Researcher: The target is a lipoyl-binding domain-containing protein from Bacillaceae, possibly just one domain of it.

Target: MTKLELITQEWMSQEIVTSPLYGTIEEVLIGTNQRVDEWEPLFIIKNLNGTFQQITVGISGILSKLNVSKNDQITPGFVMAHIIPDK

Starting nanobody: QVQLAESGGGLVQAGGSLRLSCAASGRTSNILSMGWFRQAPGKERDFVAGILWIDGSTYYADSVKGRFTITRDNYKNTLYLQMDSLKPEDTAVYYCKGVVRNERTGLRDYVWGQGTLVTVSS

A model of the two together, with the target as the first chain:
Amino acid sequence: MTKLELITQEWMSQEIVTSPLYGTIEEVLIGTNQRVDEWEPLFIIKNLNGTFQQITVGISGILSKLNVSKNDQITPGFVMAHIIPDK
Amino acid sequence: QVQLAESGGGLVQAGGSLRLSCAASGRTSNILSMGWFRQAPGKERDFVAGILWIDGSTYYADSVKGRFTITRDNYKNTLYLQMDSLKPEDTAVYYCKGVVRNERTGLRDYVWGQGTLVTVSS
Repeated sequence: MTKLELITQEWMSQEIVTSPLYGTIEEVLIGTNQRVDEWEPLFIIKNLNGTFQQITVGISGILSKLNVSKNDQITPGFVMAHIIPDK
Repeated sequence: QVQLAESGGGLVQAGGSLRLSCAASGRTSNILSMGWFRQAPGKERDFVAGILWIDGSTYYADSVKGRFTITRDNYKNTLYLQMDSLKPEDTAVYYCKGVVRNERTGLRDYVWGQGTLVTVSS
């Protein structure tokens, strides 16, 4: 066993869901420990101009941490949630 | 709540085309996304294509990209799947799935149609 194998532990296997834009959380459609499936909506965001967008991810797994609530203001790159992906 | 009804399945020769329809009724303002899944005998139900209801973004399984096209008609609350260049491996029961808002919890929930059989002969 090499020291590199010890450094590459699976602790770093979580994925993050980030906001693509400025806006406000209109709806949170998923709860902590709930299953996430590909391309199914997790959040609805109200943009600054009043239009709505749905946030999805292209992976499946379990939502491990939820960082936002309805009416929170968000900016591009804000981490809204963490997902432990399926293998 | 929301009810889904598929139609358009049938028998077609390889290389042919079919168009599936899925009509949504009931509390259709709760629809968040809709999609198509399929199940071949002895296999799990697999994702085929989906569409987000607010902005119309579409997604496809790799096995159908370039051959299948998902569309919708917002006035009729109807989802369509145009299936071109059909292959025998596309033979399956095709199910319409809706991802809907549960008004009691505020979280998403699922509704399924009864399925429509597509058979592709060589």

What is the site like?

Modeller: Its strands and loops offer acidic Glu27, Asp37 and Glu40 alongside hydrophobic Leu29, Trp39, Pro41 and Phe52. Numbering is sequential along each chain, with no antibody scheme. All structures and binding outcomes here are computed predictions, not measurements.

Researcher: The first round changes the nanobody's Leu32 to Gln, Leu107 to Asp and Arg108 to Lys. What happens?

Modeller: Predicted affinity falls sharply, and no reliable pose emerges. Originally, Leu32 in CDR1 and Leu107 in CDR3 both cover target Leu29, while Arg108 bonds to the target's backbone and Glu40. Polar replacements probably suit Leu29 poorly, and lysine offers fewer hydrogen bonds than arginine.

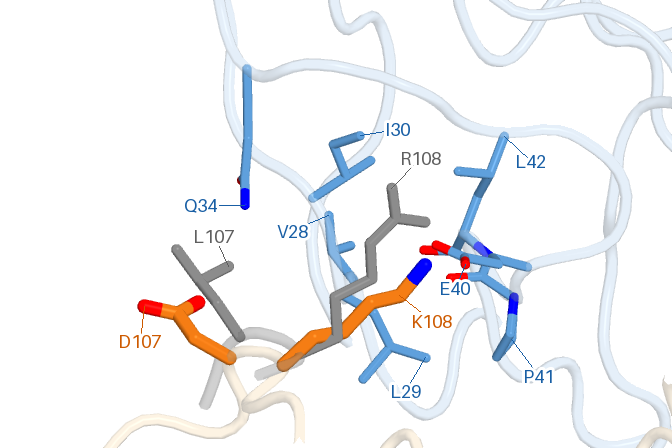
Arg108 to Lys and Leu107 to Asp, overlaid on the earlier pose near target Leu29 and Glu40, with old side chains gray, new ones orange and target residues blue. Throughout, dashed lines are the polar contacts of just the one model drawn; the text counts only contacts that most of the models share.

Researcher: What about Tyr59 to Met, Arg101 to Met and Tyr110 to His?

Modeller: The variant scores below the start. Met59 in CDR2 still meets target Trp39, but CDR3 gives up polar contacts: Met101 cannot keep the salt bridge to target Glu27, and His110 bonds to target Glu40 without reaching Asp37.

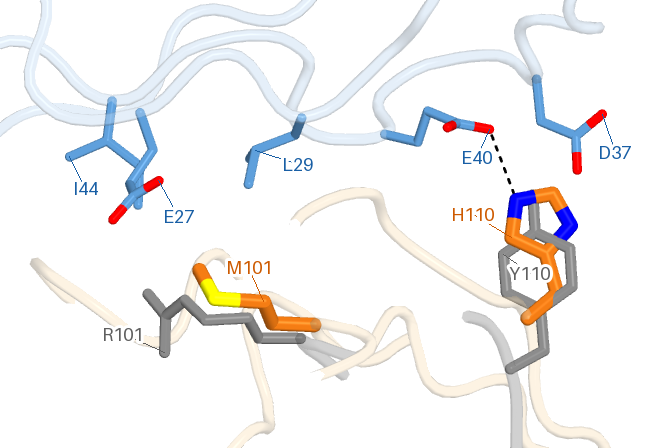
Tyr110 to His and Arg101 to Met near target Glu27, Asp37 and Glu40.

Researcher: And Trp53 to Ser, Tyr59 to Val and Tyr110 to Leu?

Modeller: These are predicted to diminish binding. Position 53 has little contact to lose, but the smaller Val59 leaves target Trp39, and Leu110 cannot hydrogen-bond to the target's acids. The nanobody's backbone bonds to target Gln54 also disappear.

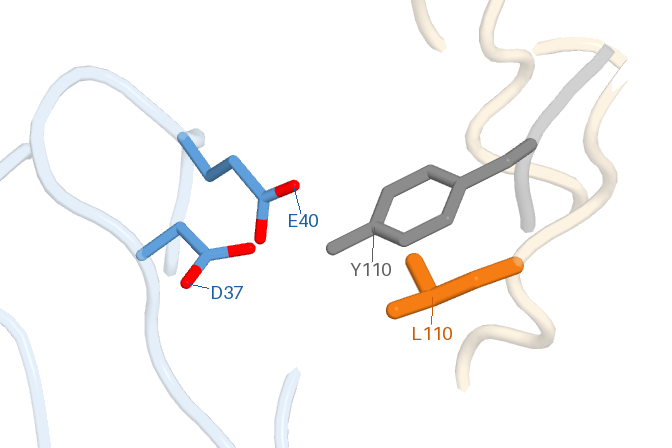
Tyr110 to Leu near target Asp37 and Glu40.

Researcher: How do Leu32 to Gln, Tyr59 to Ile and Val99 to His fare?

Modeller: They score far below the start, with no dependable pose. The old side chains rest against target Leu29, Trp39 and Pro41 respectively, so disturbed hydrophobic packing is a plausible cause.

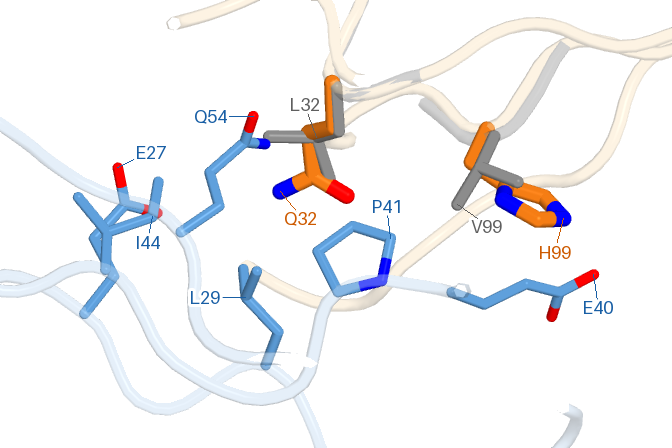
Val99 to His and Leu32 to Gln, overlaid on the earlier pose near target Leu29 and Pro41.

Researcher: Lys97 to His with Leu107 to Gln?

Modeller: Predicted affinity falls, so the start remains the working design. Histidine, shorter and mostly neutral, loses the salt bridge to target Glu40. Gln107 trades packing on target Leu29 and Ile30 for a hydrogen bond to Ile30's backbone, apparently too little compensation.

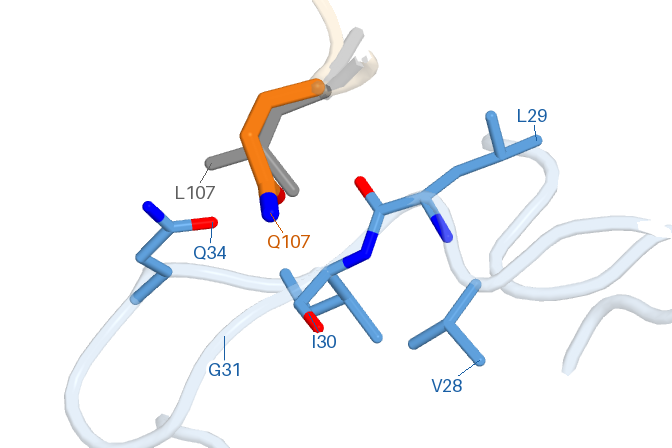
Leu107 to Gln near target Leu29 and Ile30.

Researcher: What about Tyr59 to Phe, Gly106 to Asn and Tyr110 to Arg?

Modeller: Predicted affinity rises, and this becomes the working design. Phe59 keeps a ring against target Trp39. Asn106 bonds to target Glu27, which glycine only grazes. Arg110 turns tyrosine's hydrogen bonds into salt bridges with target Asp37 and Glu40, and bonds to Arg35's backbone. Charge pairing probably helps, though no swap is isolated.

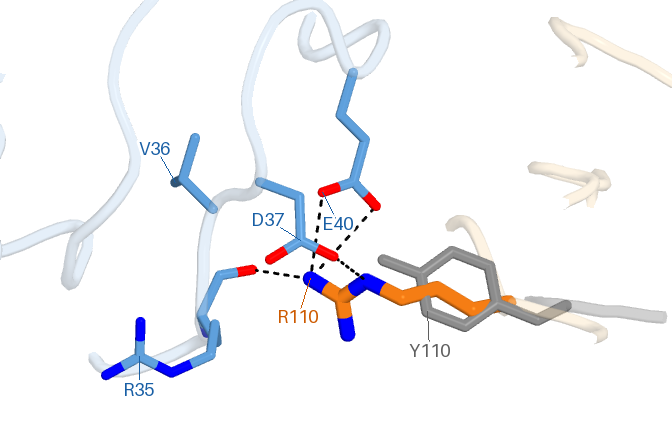
Tyr110 to Arg near target Arg35, Asp37 and Glu40.

Researcher: And Ile31 to Leu, Trp53 to Leu and Ile54 to Leu?

Modeller: This scores above the working design and replaces it. Position 31 stays clear of the target, and 53 still only brushes it. Leu54 keeps packing against target Phe52 and Gln54 and adds Gln53, but loses Ile44 and a backbone bond. These contacts don't explain the gain.

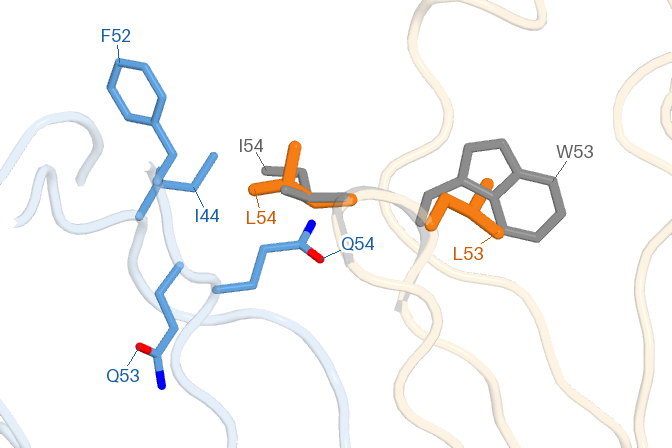
Ile54 to Leu and Trp53 to Leu near target Phe52, Gln53 and Gln54.

Researcher: How about Ser33 to Ile and Leu53 to Tyr?

Modeller: The pair is predicted to diminish binding greatly, leaving the pose uncertain. Ser33 sits against target Pro41, where a bulkier side chain may not fit. Leu53 makes little contact, so tyrosine's part is unclear.

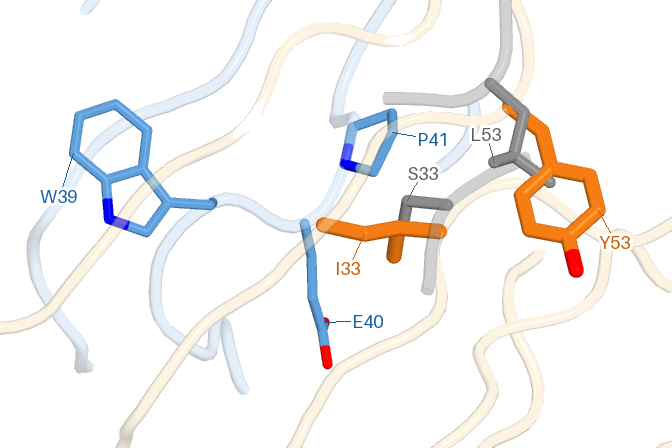
Ser33 to Ile and Leu53 to Tyr near target Trp39 and Pro41.

Researcher: Leu52 to Arg, Leu53 to Gly and Lys97 to Tyr?

Modeller: Predicted affinity falls steeply, without a trustworthy pose. The nanobody's Leu52 lies against target Pro41, Gln54 and Thr56, an uncharged patch that may not accommodate arginine. Tyrosine also cannot replace Lys97's salt bridge, by now to target Asp37.

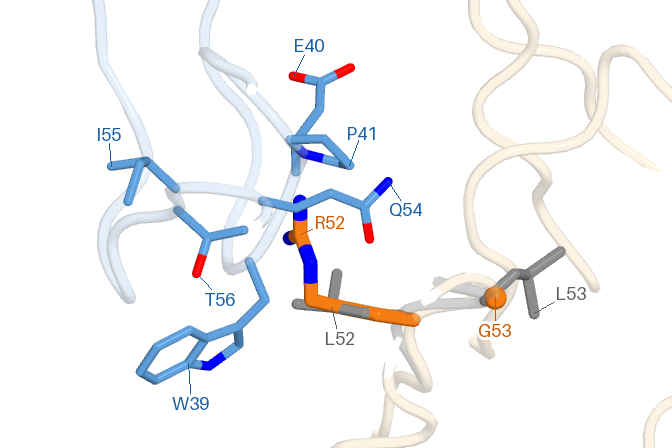
Leu52 to Arg and Leu53 to Gly, overlaid on the earlier pose near target Pro41, Gln54 and Thr56.

Researcher: What comes of Leu52 to Ile, Leu54 to Asn and Val99 to Tyr?

Modeller: The variant scores far below the working design and has no convincing pose. Isoleucine reshapes the contact with target Thr56, asparagine puts a polar group where leucine meets target Phe52, and tyrosine may crowd target Pro41. Any could be responsible.

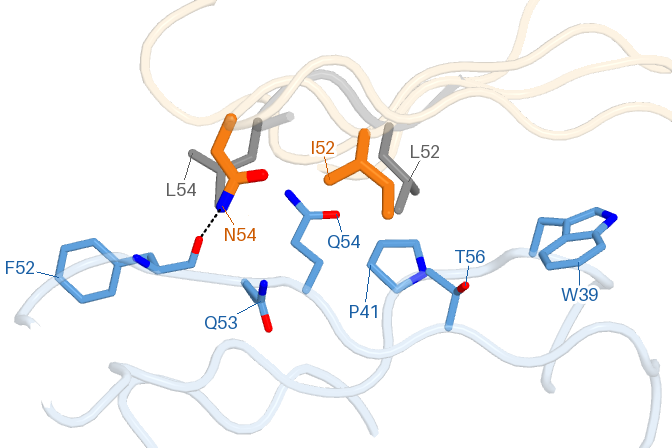
Leu52 to Ile and Leu54 to Asn near target Phe52, Gln54 and Thr56.

Researcher: And Thr105 to Pro with Leu107 to Tyr?

Modeller: They are predicted to boost binding, and both carry forward. Each new residue touches the target only lightly, with Tyr107 giving up leucine's packing on target Leu29 and Ile30. However, neighbouring Asn106 gains a backbone-to-backbone bond with target Val28, and framework Phe37 meets target Asp37. Proline restricts the backbone, so it may hold CDR3 in a favorable shape.

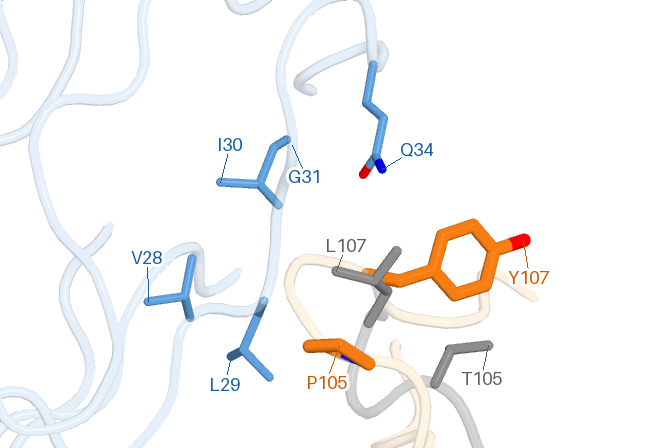
Leu107 to Tyr and Thr105 to Pro near target Val28, Leu29 and Ile30.

Researcher: How do Leu32 to Tyr, Phe59 to Ile and Tyr107 to Gly compare?

Modeller: Predicted affinity falls a long way. Tyr32 keeps leucine's contacts and adds target Glu27 and Ile44, while Ile59 still meets target Trp39. Gly107 loses touch, and framework contacts with target Asp37 and Glu38 go. Glycine might loosen the loop, but the contacts hardly explain so large a drop.

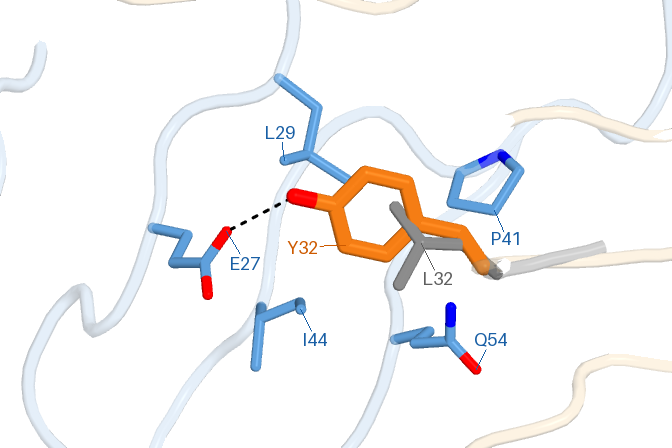
Leu32 to Tyr near target Glu27, Leu29, Pro41 and Ile44.

Researcher: Leu32 to Asn, Asp55 to Glu and Arg101 to Thr?

Modeller: These score well below the working design. Glu55 newly reaches target Gln53 and Gln54, but Asn32 loses the packing on target Leu29 and Pro41. Thr101 touches target Leu29 instead of pairing with Glu27, and CDR3 sheds backbone bonds. Those losses seem to outweigh the additions.

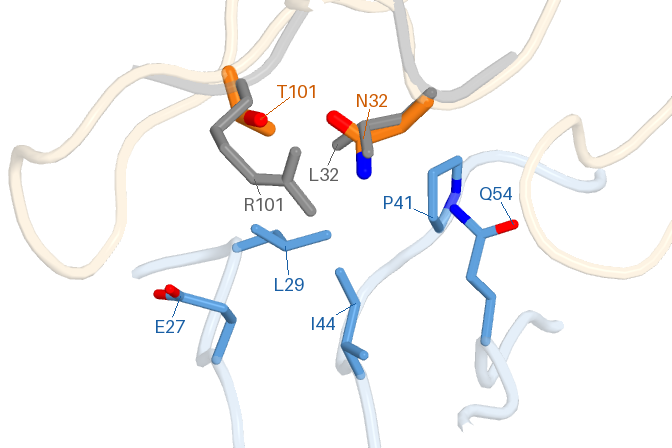
Leu32 to Asn and Arg101 to Thr near target Glu27, Leu29 and Pro41.

Researcher: What about Asp55 to Leu, Asn106 to Gln and Arg110 to His?

Modeller: Predicted affinity falls heavily. Leu55 gains contact with target Gln54, but the longer Gln106 loses backbone bonds to target Val28 and Gln34. His110 offers a hydrogen bond to target Glu40 in place of arginine's salt bridges, probably a poorer match for this acidic patch.

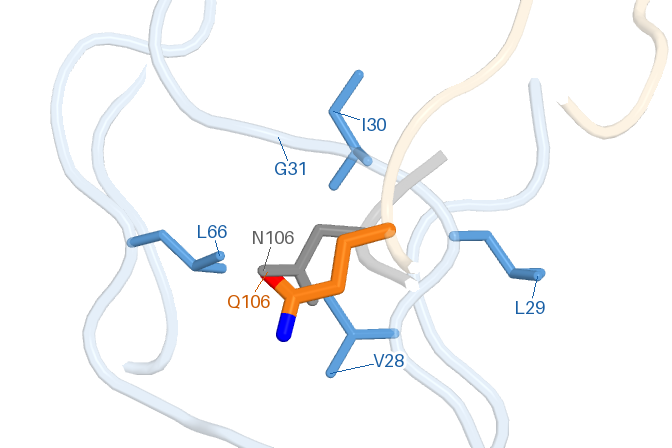
Asn106 to Gln near target Val28 and Gly31.

Researcher: And Leu32 to Thr, Phe59 to Leu and Pro105 to Thr?

Modeller: They are predicted to diminish binding severely, and the pose is unresolved. Thr32 may be too short to cover target Leu29 and Pro41, Leu59 has no ring for target Trp39, and removing proline may relax CDR3.

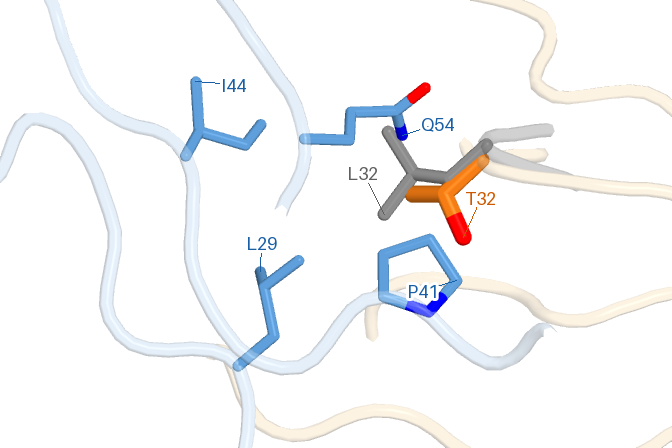
Leu32 to Thr near target Leu29 and Pro41.

Researcher: How do Phe59 to Trp, Val99 to Glu and Asn106 to Asp fare?

Modeller: The variant scores far below the working design, with no credible pose. Val99 packs against target Pro41 and Asn106 against Val28, each close to target acids that could repel a new negative charge. Tryptophan may also be too large beside target Trp39.

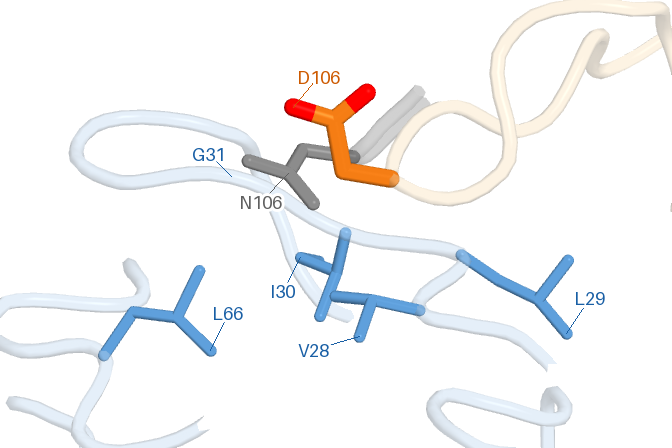
Asn106 to Asp, overlaid on the earlier pose near target Val28 and Gly31.

Researcher: Which design is best overall?

Modeller: The one from round eleven, which scores far above the start and has a confidently predicted interface. It carries Leu31, Leu53, Leu54, Phe59, Pro105, Asn106, Tyr107 and Arg110.

Final nanobody: QVQLAESGGGLVQAGGSLRLSCAASGRTSNLLSMGWFRQAPGKERDFVAGILLLDGSTFYADSVKGRFTITRDNYKNTLYLQMDSLKPEDTAVYYCKGVVRNERPNYRDRVWGQGTLVTVSS

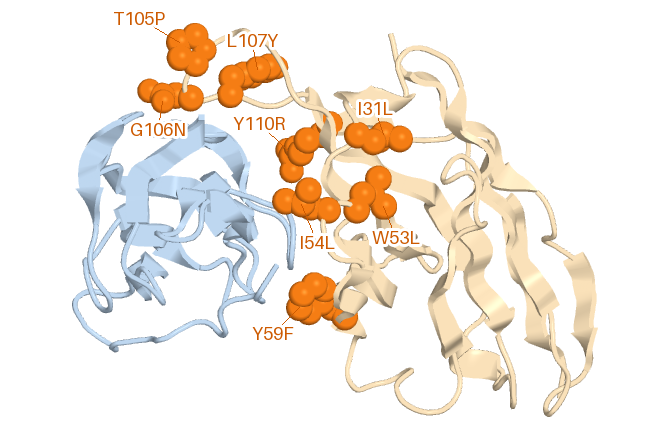
The final complex, with the target pale blue, the nanobody pale orange and side chains that differ from the start as orange spheres.

Researcher: So what does this target want from a binder?

Modeller: The predictions favor positive CDR3 side chains facing its acids: Lys97 and Arg110 for target Asp37 and Glu40, Arg108 for Glu40, and Arg101 for Glu27. They also favor the nanobody's Asn106 and Arg108 pairing with the target's backbone from Val28 to Gly31, with Pro105 and Tyr107 alongside.

For packing, they favor Leu32 on target Leu29 and Pro41, compact Ser33 and Val99 against Pro41, Leu52 by target Thr56, Leu54 on target Phe52, and Phe47 and Phe59 beside target Trp39.

They argue against removing those positive charges, adding acids to CDR3, putting polar residues at nanobody position 32, or adding bulk near target Pro41. Because swaps always come in groups, these preferences are inferences about any single position.